The binder covered a broad, mixed surface on a GrpB family protein from Bacteroidota. That surface took in the helical stretch near the target's N terminus, several strands with their proline-containing loops, and a charged helix toward the C terminus. All structures and changes in binding described here were computed, and none was measured.

Target sequence: MPKSLNELTIEELGQLFPVVLSEPNQYWGVMFKKERERIIDILRIDEARIHHIGSTAVPNLVAKPTIDILVELPKATNISLLNQQFTRLGYDVIPRPTKPAPHLMFAKGYTPTGLQGQTFHVHPRYFGDWDEPYFCHYLKNHPEVAREYAVLKQKLAIQFRNNREDYTQGKTEFVQKISALARKEGNKL

Starting binder, a three-helix minibinder of 65 residues: NKKEIKYKLKKKVEIEVEEAKKKKKHGAYRKILKIFRKLARKLFPGDKEMQFKMDIFLLFMLEEE

Structure prediction before any mutation:
């Protein structure tokens, strides 16, 4: 057997888990809606507080096949209970101290043998006027900008195929620029 | 106490990564990942599950979007 995963270098891990962009997949919306129902059932919140965000929410856009979900919560939310609720849905609790409060992400679909089924990232936020719905709406209504983003991602995926961190870093300026333009336009989901 | 140590370690990783992103230095991000991966092995010796979870965190959980 080759080295166990914990014995590989970061370079070797990058080769095992390359950046792969999937063609637009009509089932991403279906999978989001199924997960939204599971979230509603356990959290007992309004579906209007659960948003499909990120590239998988934009029609005709290549993406890493992770479904990003933004969940808005009241400030009184019991965070310990929230963490337990998402753990029951199969998520790991991930701290995000540099992201908005409550400084968390929930992630599922990762196992010792690789990705298992659909991967999901859930981003809890308190009620607010968040960038991600603006960004998503903007790309939906500006297909030329969505095409620019696709070209950038495809170029980055080729350039950084075995370096997921540099792929991610290469997108940051574009995302920040478009989020600013999206807010100026003032439309969101 | 391992869960608490792991959680604090993940916090520190993201803080260091975000600082490195602001400097836009090529390779700085990967150097941070190597340092924290090595630290996780030192803090959780022989605990393959904990080491694996840290590897997954370092590879996948700091991605944007």
């Amino acid at each position: 057997m080759p080295k166990s995963l914990n014995e590989l270098t970061i370079e070797e891990l990058g080769q095992l888990f390359p950046v792969v962009l999937s063609e637009p997949n009509q089932y991403w919306g279906v999978m989001f809606k199924k997960e939204r129902e599971r979230i509603i059932d356990i959290l007992r919140i309004d579906e209007a507080r659960i948003h499909h965000i990120g590239s998988t929410a934009v029609p005709n856009l290549v993406a890493k096949p992770t479904i990003d979900i933004l969940v808005e919560l009241p400030k009184a939310t019991n965070i310990s209970l929230l963490n337990q609720q998402f753990t029951r849905l199969g998520y790991d609790v991930i701290p995000r101290p540099t992201k908005p409060a409550p400084h968390l992400m929930f992630a599922k679909g990762y196992t010792p043998t690789g990705l298992q089924g659909q991967t999901f990232h859930v981003h809890p936020r308190y009620f607010g006027d968040w960038d991600e719905p603006y960004f998503c709406h903007y790309l939906k209504n500006h297909p030329e900008v969505a095409r620019e983003y696709a070209v950038l991602k495809q170029k980055l995926a080729i350039q950084f195929r075995n370096n997921r961190e540099d792929y991610t870093q290469g997108k940051t300026e574009f995302v920040q620029k478009i989020s600013a333009l999206a807010r100026k336009e003032g439309n969101k989901l | 106490n391992k869960k608490e140590i792991k959680y604090k370690l993940k916090k520190k990783v993201e803080i260091e990564v975000e600082e490195a992103k602001k400097k836009k230095k090529h390779g700085a991000y990967r150097k941070i990942l190597k340092i924290f991966r090595k630290l996780a092995r030192k803090l959780f010796p022989g605990d393959k599950e904990m080491q694996f979870k840290m590897d997954i965190f370092l590879l996948f959980m700091l991605e944007e979007e």

Every edit was made in the binder. Each trial was compared with the parent sequence, meaning the best design up to that point.

## Trial 1: M61H/L62M

In the binder's C-terminal tail, M61 lay against target I94, M105, A107 and Y110, while L62 only grazed target R96 and T168. The pair was computed to bind more weakly and was dropped. H61 left the hydrophobic patch and just brushed target R96, while M62 settled against target E165 and T168. A polar ring may have suited that patch less than a flexible methionine, though the edits were not separated here.

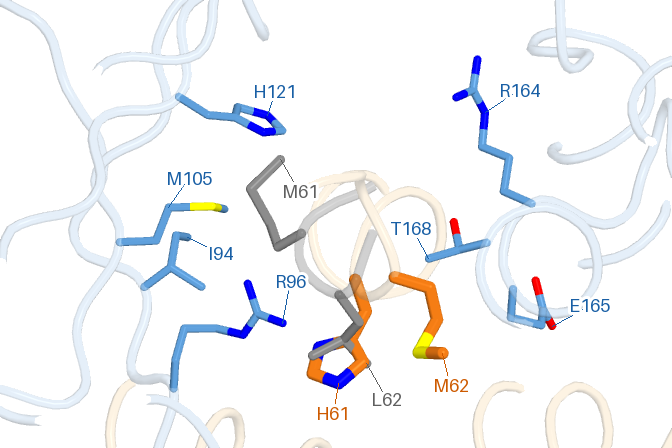
M61H/L62M near target I94, R96, M105, E165 and T168, with old side chains in gray, new ones in orange and target residues in blue. Here and below, any dashes link polar atoms that lie close in one sampled model; only those that persist from model to model count as bonds in the text.

## Trial 2: L59F/L62T

L59, in the third helix, rested on target L13 and F17, and L62 had little contact. This variant was a weaker predicted binder than the parent sequence. F59 added contact with target G14 and R164, and T62 made a backbone hydrogen bond to target T168. However, binder F60 lost target F17, and binder M61 lost target I94 and A107. The larger ring may have displaced its neighbors, but either edit could have been responsible.

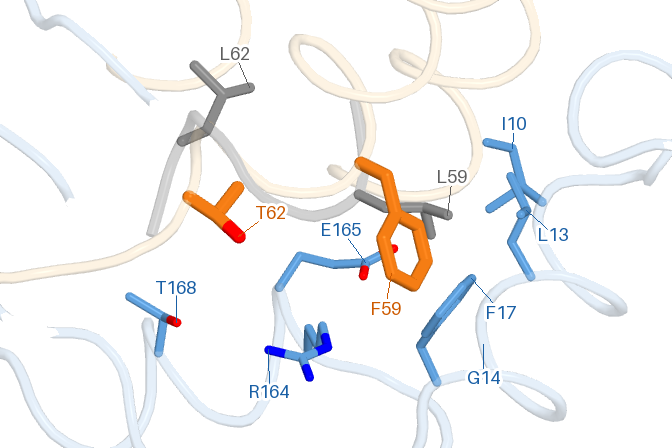
L59F/L62T near target L13, G14, F17, R164, E165 and T168.

## Trial 3: E65M

The binder's last residue, E65, hydrogen-bonded to target S55 and Y149 and formed a salt bridge with target K171. I'd call E65M about neutral for predicted binding, and the parent sequence stayed. M65 lay against target I53 and E132, with a backbone hydrogen bond to K171. A mobile chain end could plausibly trade polar contacts for packing at little cost.

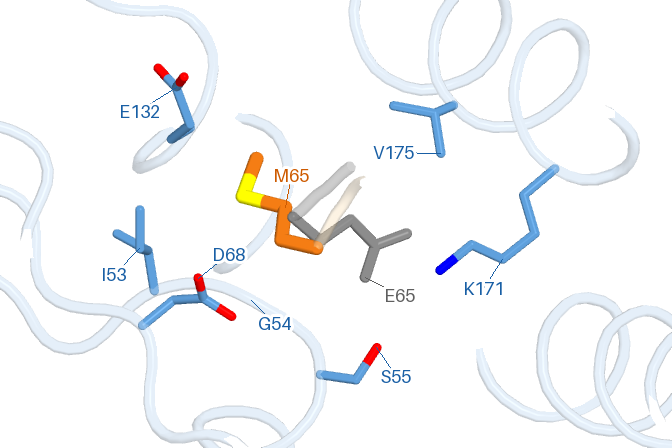
E65M near target I53, S55, E132 and K171.

## Trial 4: E49K

E49, in the third helix, had no lasting contact with the target. E49K probably impaired binding severely, since the prediction no longer placed the binder reliably. The contacts did not explain this. Reversing a charge on an already lysine-rich binder may have disturbed its fold or its overall electrostatics.

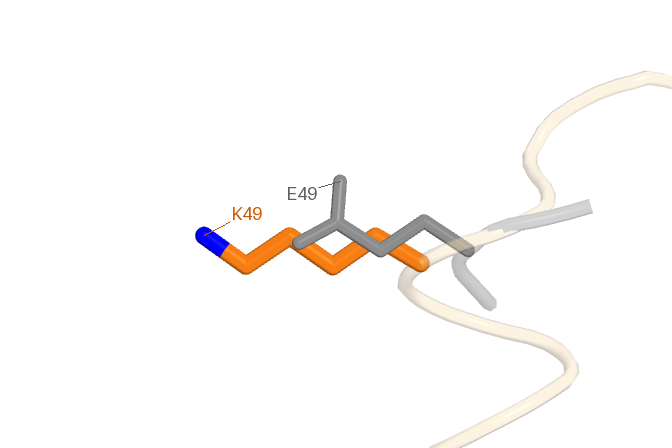
E49K, with no target residue close enough to be drawn.

## Trial 5: K11L/E14Y

In the first helix, K11 lay against target P95 and P97. E14 sat along target R96, P97 and T98, with a salt bridge to R96 and a hydrogen bond to T98. In the model, K11L/E14Y greatly weakened the interface and left the binder's position uncertain. Tyrosine is bulky and cannot make that salt bridge, which offered a likely cause, although K11L may have contributed.

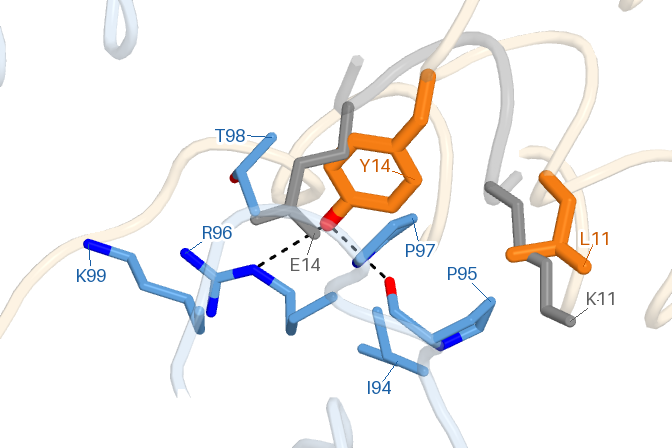
K11L/E14Y beside the target segment from I94 to K99.

## Trial 6: F57R

F57, in the third helix, rested on target I94. Against the parent sequence, F57R sharply lowered predicted affinity, and no dependable binding arrangement emerged. A charged side chain was probably a poor partner for isoleucine, and the ring may also have supported the binder's own fold.

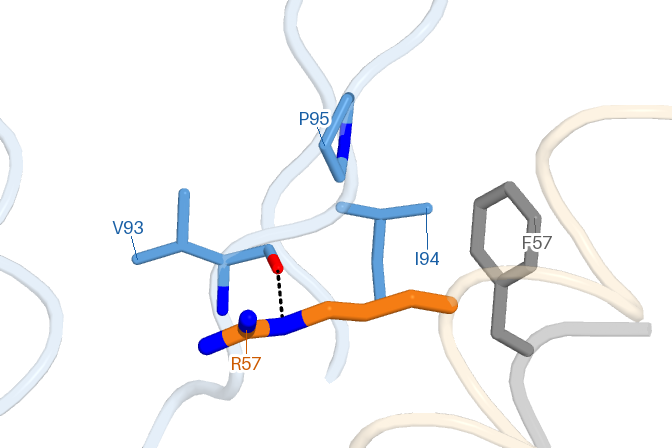
F57R near target V93, I94 and P95.

## Trial 7: E63S

E63, in the tail, formed salt bridges with target K64 and R164. The computed result for E63S was weaker binding. S63 only skimmed those residues and target T168, and binder E64 lost its contact with T168. Short and uncharged, serine presumably could not hold the tail against this basic site.

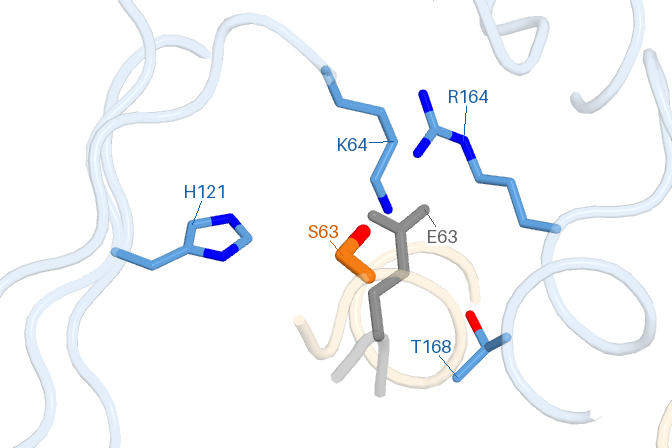
E63S near target K64, H121, R164 and T168.

## Trial 8: L33A/R41K

In the second helix, L33 lay against target E165, and R41 hydrogen-bonded to the backbone of target N6. The L33A/R41K variant was predicted to bind far more weakly than the parent sequence and had no settled position on the target. Alanine removed packing bulk, and lysine kept the charge but lacked arginine's flat, hydrogen-bonding guanidinium group. This trial could not tell the two effects apart.

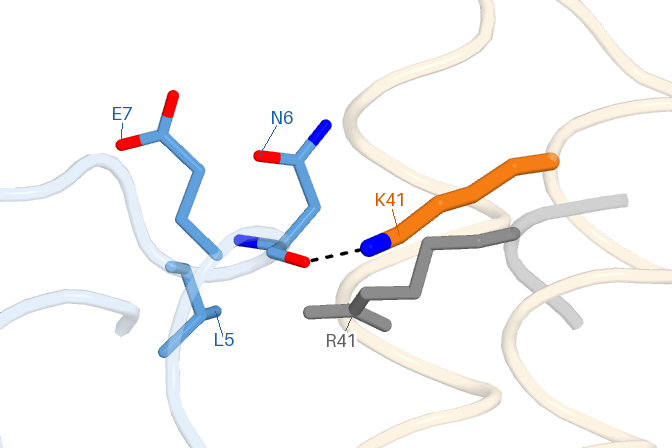
The R41K edit near target L5, N6 and E7.

## Trial 9: E14D/L59I

E14 was paired with target R96 and T98, and L59 rested on target L13 and F17. I'd call E14D/L59I a predicted winner for binding, and it became the parent sequence. D14 kept the salt bridge and the hydrogen bond to T98, and added a bond to the T98 backbone. I59 touched only L13, while binder L62 gained packing against R96. The shorter acid may have fitted the target loop more closely, but neither edit was tried alone.

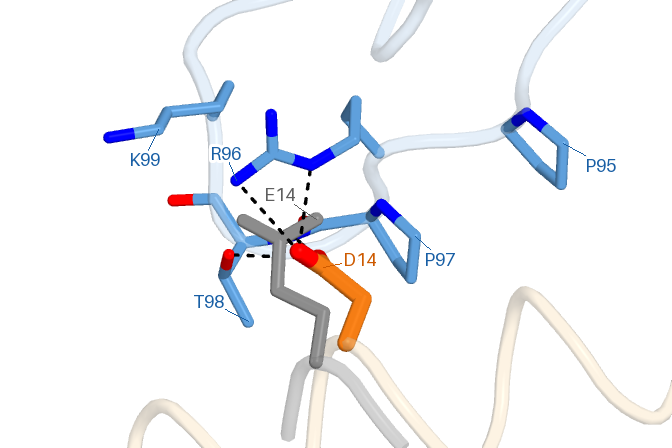
The E14D edit beside target P95, R96, P97, T98 and K99.

## Trial 10: L33A/F57Q

L33 had been lying against target E165, and F57 against target I94. L33A/F57Q probably impaired binding badly, as the modelled binder found no reliable placement. Both edits removed a large hydrophobic side chain. The result agreed with F57R in suggesting that position 57 needed a nonpolar residue, though L33A clouded the comparison.

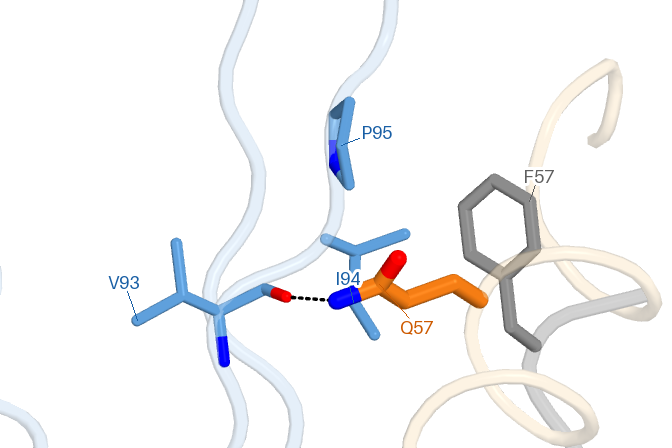
The F57Q edit near target V93, I94 and P95.

## Trial 11: K10Q

K10, in the first helix, lay against target P95. The model had K10Q strengthening the interface, and the edit was carried into the parent sequence. Q10 kept the same partner. Elsewhere, binder F52 gained target Y110, while binder R30 lost target N163 and binder L62 eased off target R96. These shifts did not clearly explain the gain, but removing a positive charge near a loop carrying R96 and K99 may have helped.

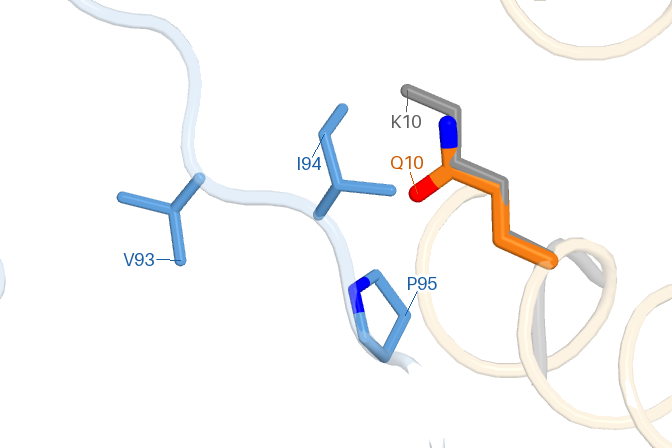
K10Q near target V93, I94 and P95.

## Trial 12: L62M

L62 now made only glancing contact with target R96. With the parent sequence as the baseline, L62M lowered predicted affinity. M62 formed a backbone-to-backbone hydrogen bond with target E165, but binder K21 lost its hold on target Q169 and binder F52 lost target Y110. The new bond may have come with a shift of the binder that cost more elsewhere. This edit could therefore have contributed to the loss in trial 1.

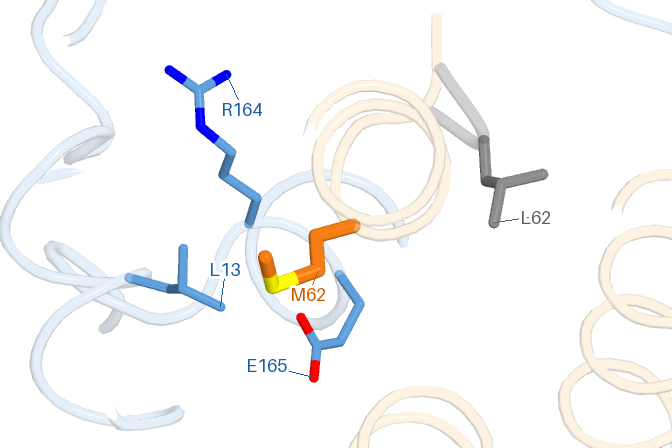
L62M near target L13, R164 and E165, with the old binder laid onto the new pose.

## Trial 13: I56L

I56, in the third helix, rested on target Y110. Binding computed for I56L was much weaker. L56 still touched Y110, but binder K21 lost its packing on target Q169, and binder M61 lost both target M105 and its backbone bond to target R96. The two side chains differ only in branching, so isoleucine's shape may have set how the helix sat on the target.

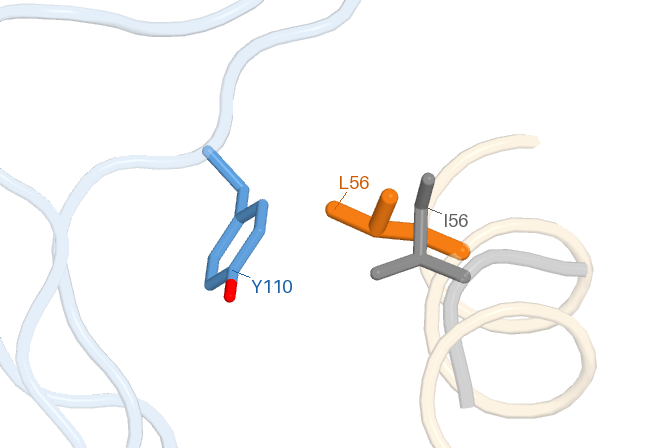
I56L beside target Y110.

## Trial 14: K11E/K48R

K11 lay against target P95 and P97, and K48, in the third helix, only grazed target N6. In predicted binding, this variant was about the same as the parent sequence, which was kept. E11 touched the same prolines, and R48 brushed target S4 and N6. Position 11 seemed to pack through its carbon chain, with little regard for the charge at its tip.

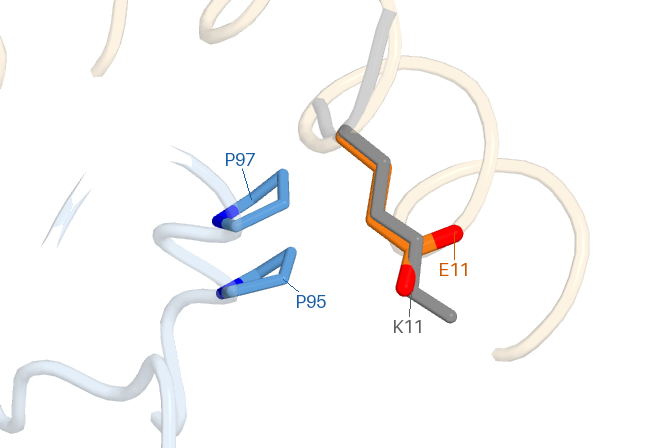
The K11E edit beside target P95 and P97.

## Trial 15: F60L/M61E

F60, at the end of the third helix, sat against target F17, Y110 and R164. M61 covered target I94, M105, A107 and Y110, and its backbone bonded to target R96. I'd call F60L/M61E a heavy loser for predicted binding. L60 kept Y110 and made a backbone bond to R96, but lost F17 and R164. E61 left the hydrophobic patch, as histidine had. The smaller side chain at 60 and the charge at 61 could each have been costly.

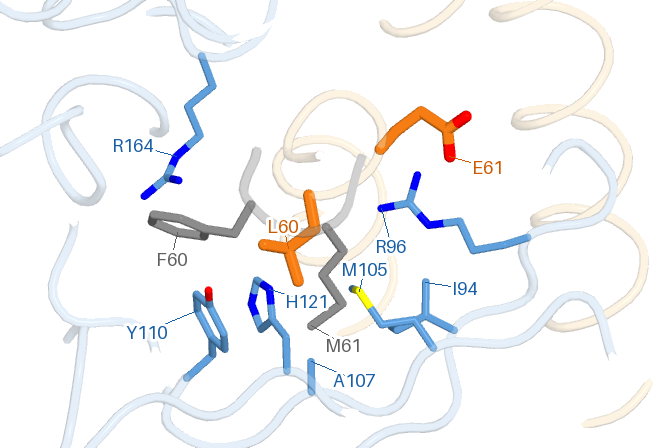
F60L/M61E near target I94, R96, M105, A107, Y110 and R164.

## Trial 16: R41K

R41 lay against target N6 and hydrogen-bonded to its backbone. R41K probably caused a large loss of binding, and the prediction gave no trustworthy pose. Positive charge was evidently not enough here, which pointed to arginine's reach or hydrogen-bonding geometry. This edit alone could have accounted for trial 8, leaving the cost of L33A unknown.

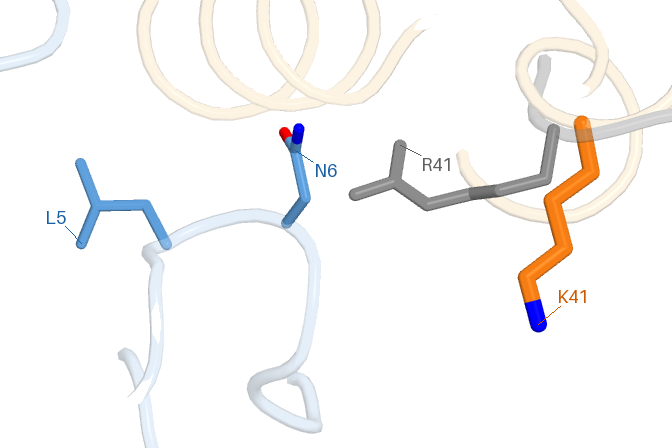
R41K near target L5 and N6, with the variant laid onto the earlier design's pose.

## Trial 17: K21A/R41K

K21, in the first helix, touched target Q169 and bonded to it through the backbone, while R41 held target N6. The model showed K21A/R41K greatly weakening the interface, with the binder's placement unresolved. Since R41K had done as much alone, the trial said little about position 21.

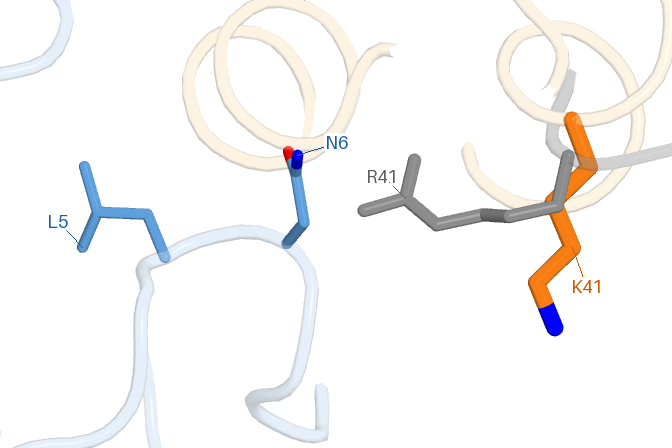
The R41K edit near target L5 and N6, with the variant laid onto the earlier design's pose.

## Trial 18: R41Q/L62F

R41 bonded to the backbone of target N6, and L62 just reached target R96. Relative to the parent sequence, R41Q/L62F steeply lowered predicted affinity and produced no convincing complex. Glutamine, like lysine, lacks the guanidinium group, so the loss fitted a need for arginine at 41. The bulk added at 62 may also have mattered.

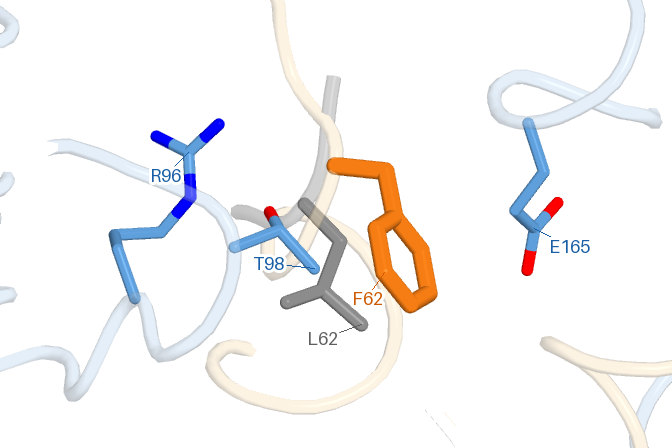
The L62F edit near target R96, T98 and E165.

## The best design

The best design carried K10Q/E14D/L59I. It was predicted to bind far better than the starting binder, with a confidently modelled interface.

Final binder: NKKEIKYKLQKKVDIEVEEAKKKKKHGAYRKILKIFRKLARKLFPGDKEMQFKMDIFLIFMLEEE

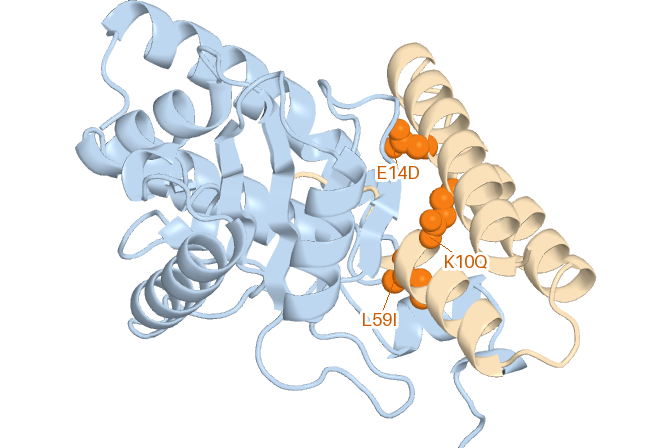
The whole final complex, with the target in pale blue, the binder in pale orange and the side chains that differ from the start as orange spheres.

## What the target wants

The predictions favored a hydrophobic center on the binder: I56 against target Y110, F57 against I94, F60 against F17, Y110 and R164, and M61 across I94, M105, A107 and Y110. Shape mattered here, since even leucine at 56 was costly. Every variant with a polar or charged residue at 57 or 61 fared worse, although only F57R was tested alone.

Around that center, they favored arginine at 41 for the backbone of target N6, an acid at 63 for target K64 and R164, and neutral glutamine at 10 beside target P95. Aspartate at 14, facing target R96 and T98, and isoleucine at 59, on target L13, were favored as a pair. Binder R30, K34, R37 and F52 also made contacts in the final model but were never varied.

Positions 11, 48 and 65 tolerated the replacements made in the neutral trials. The predictions argued against lysine at 41 or 49 and methionine at 62, and against assuming that a conservative edit, or one away from the interface, would be harmless.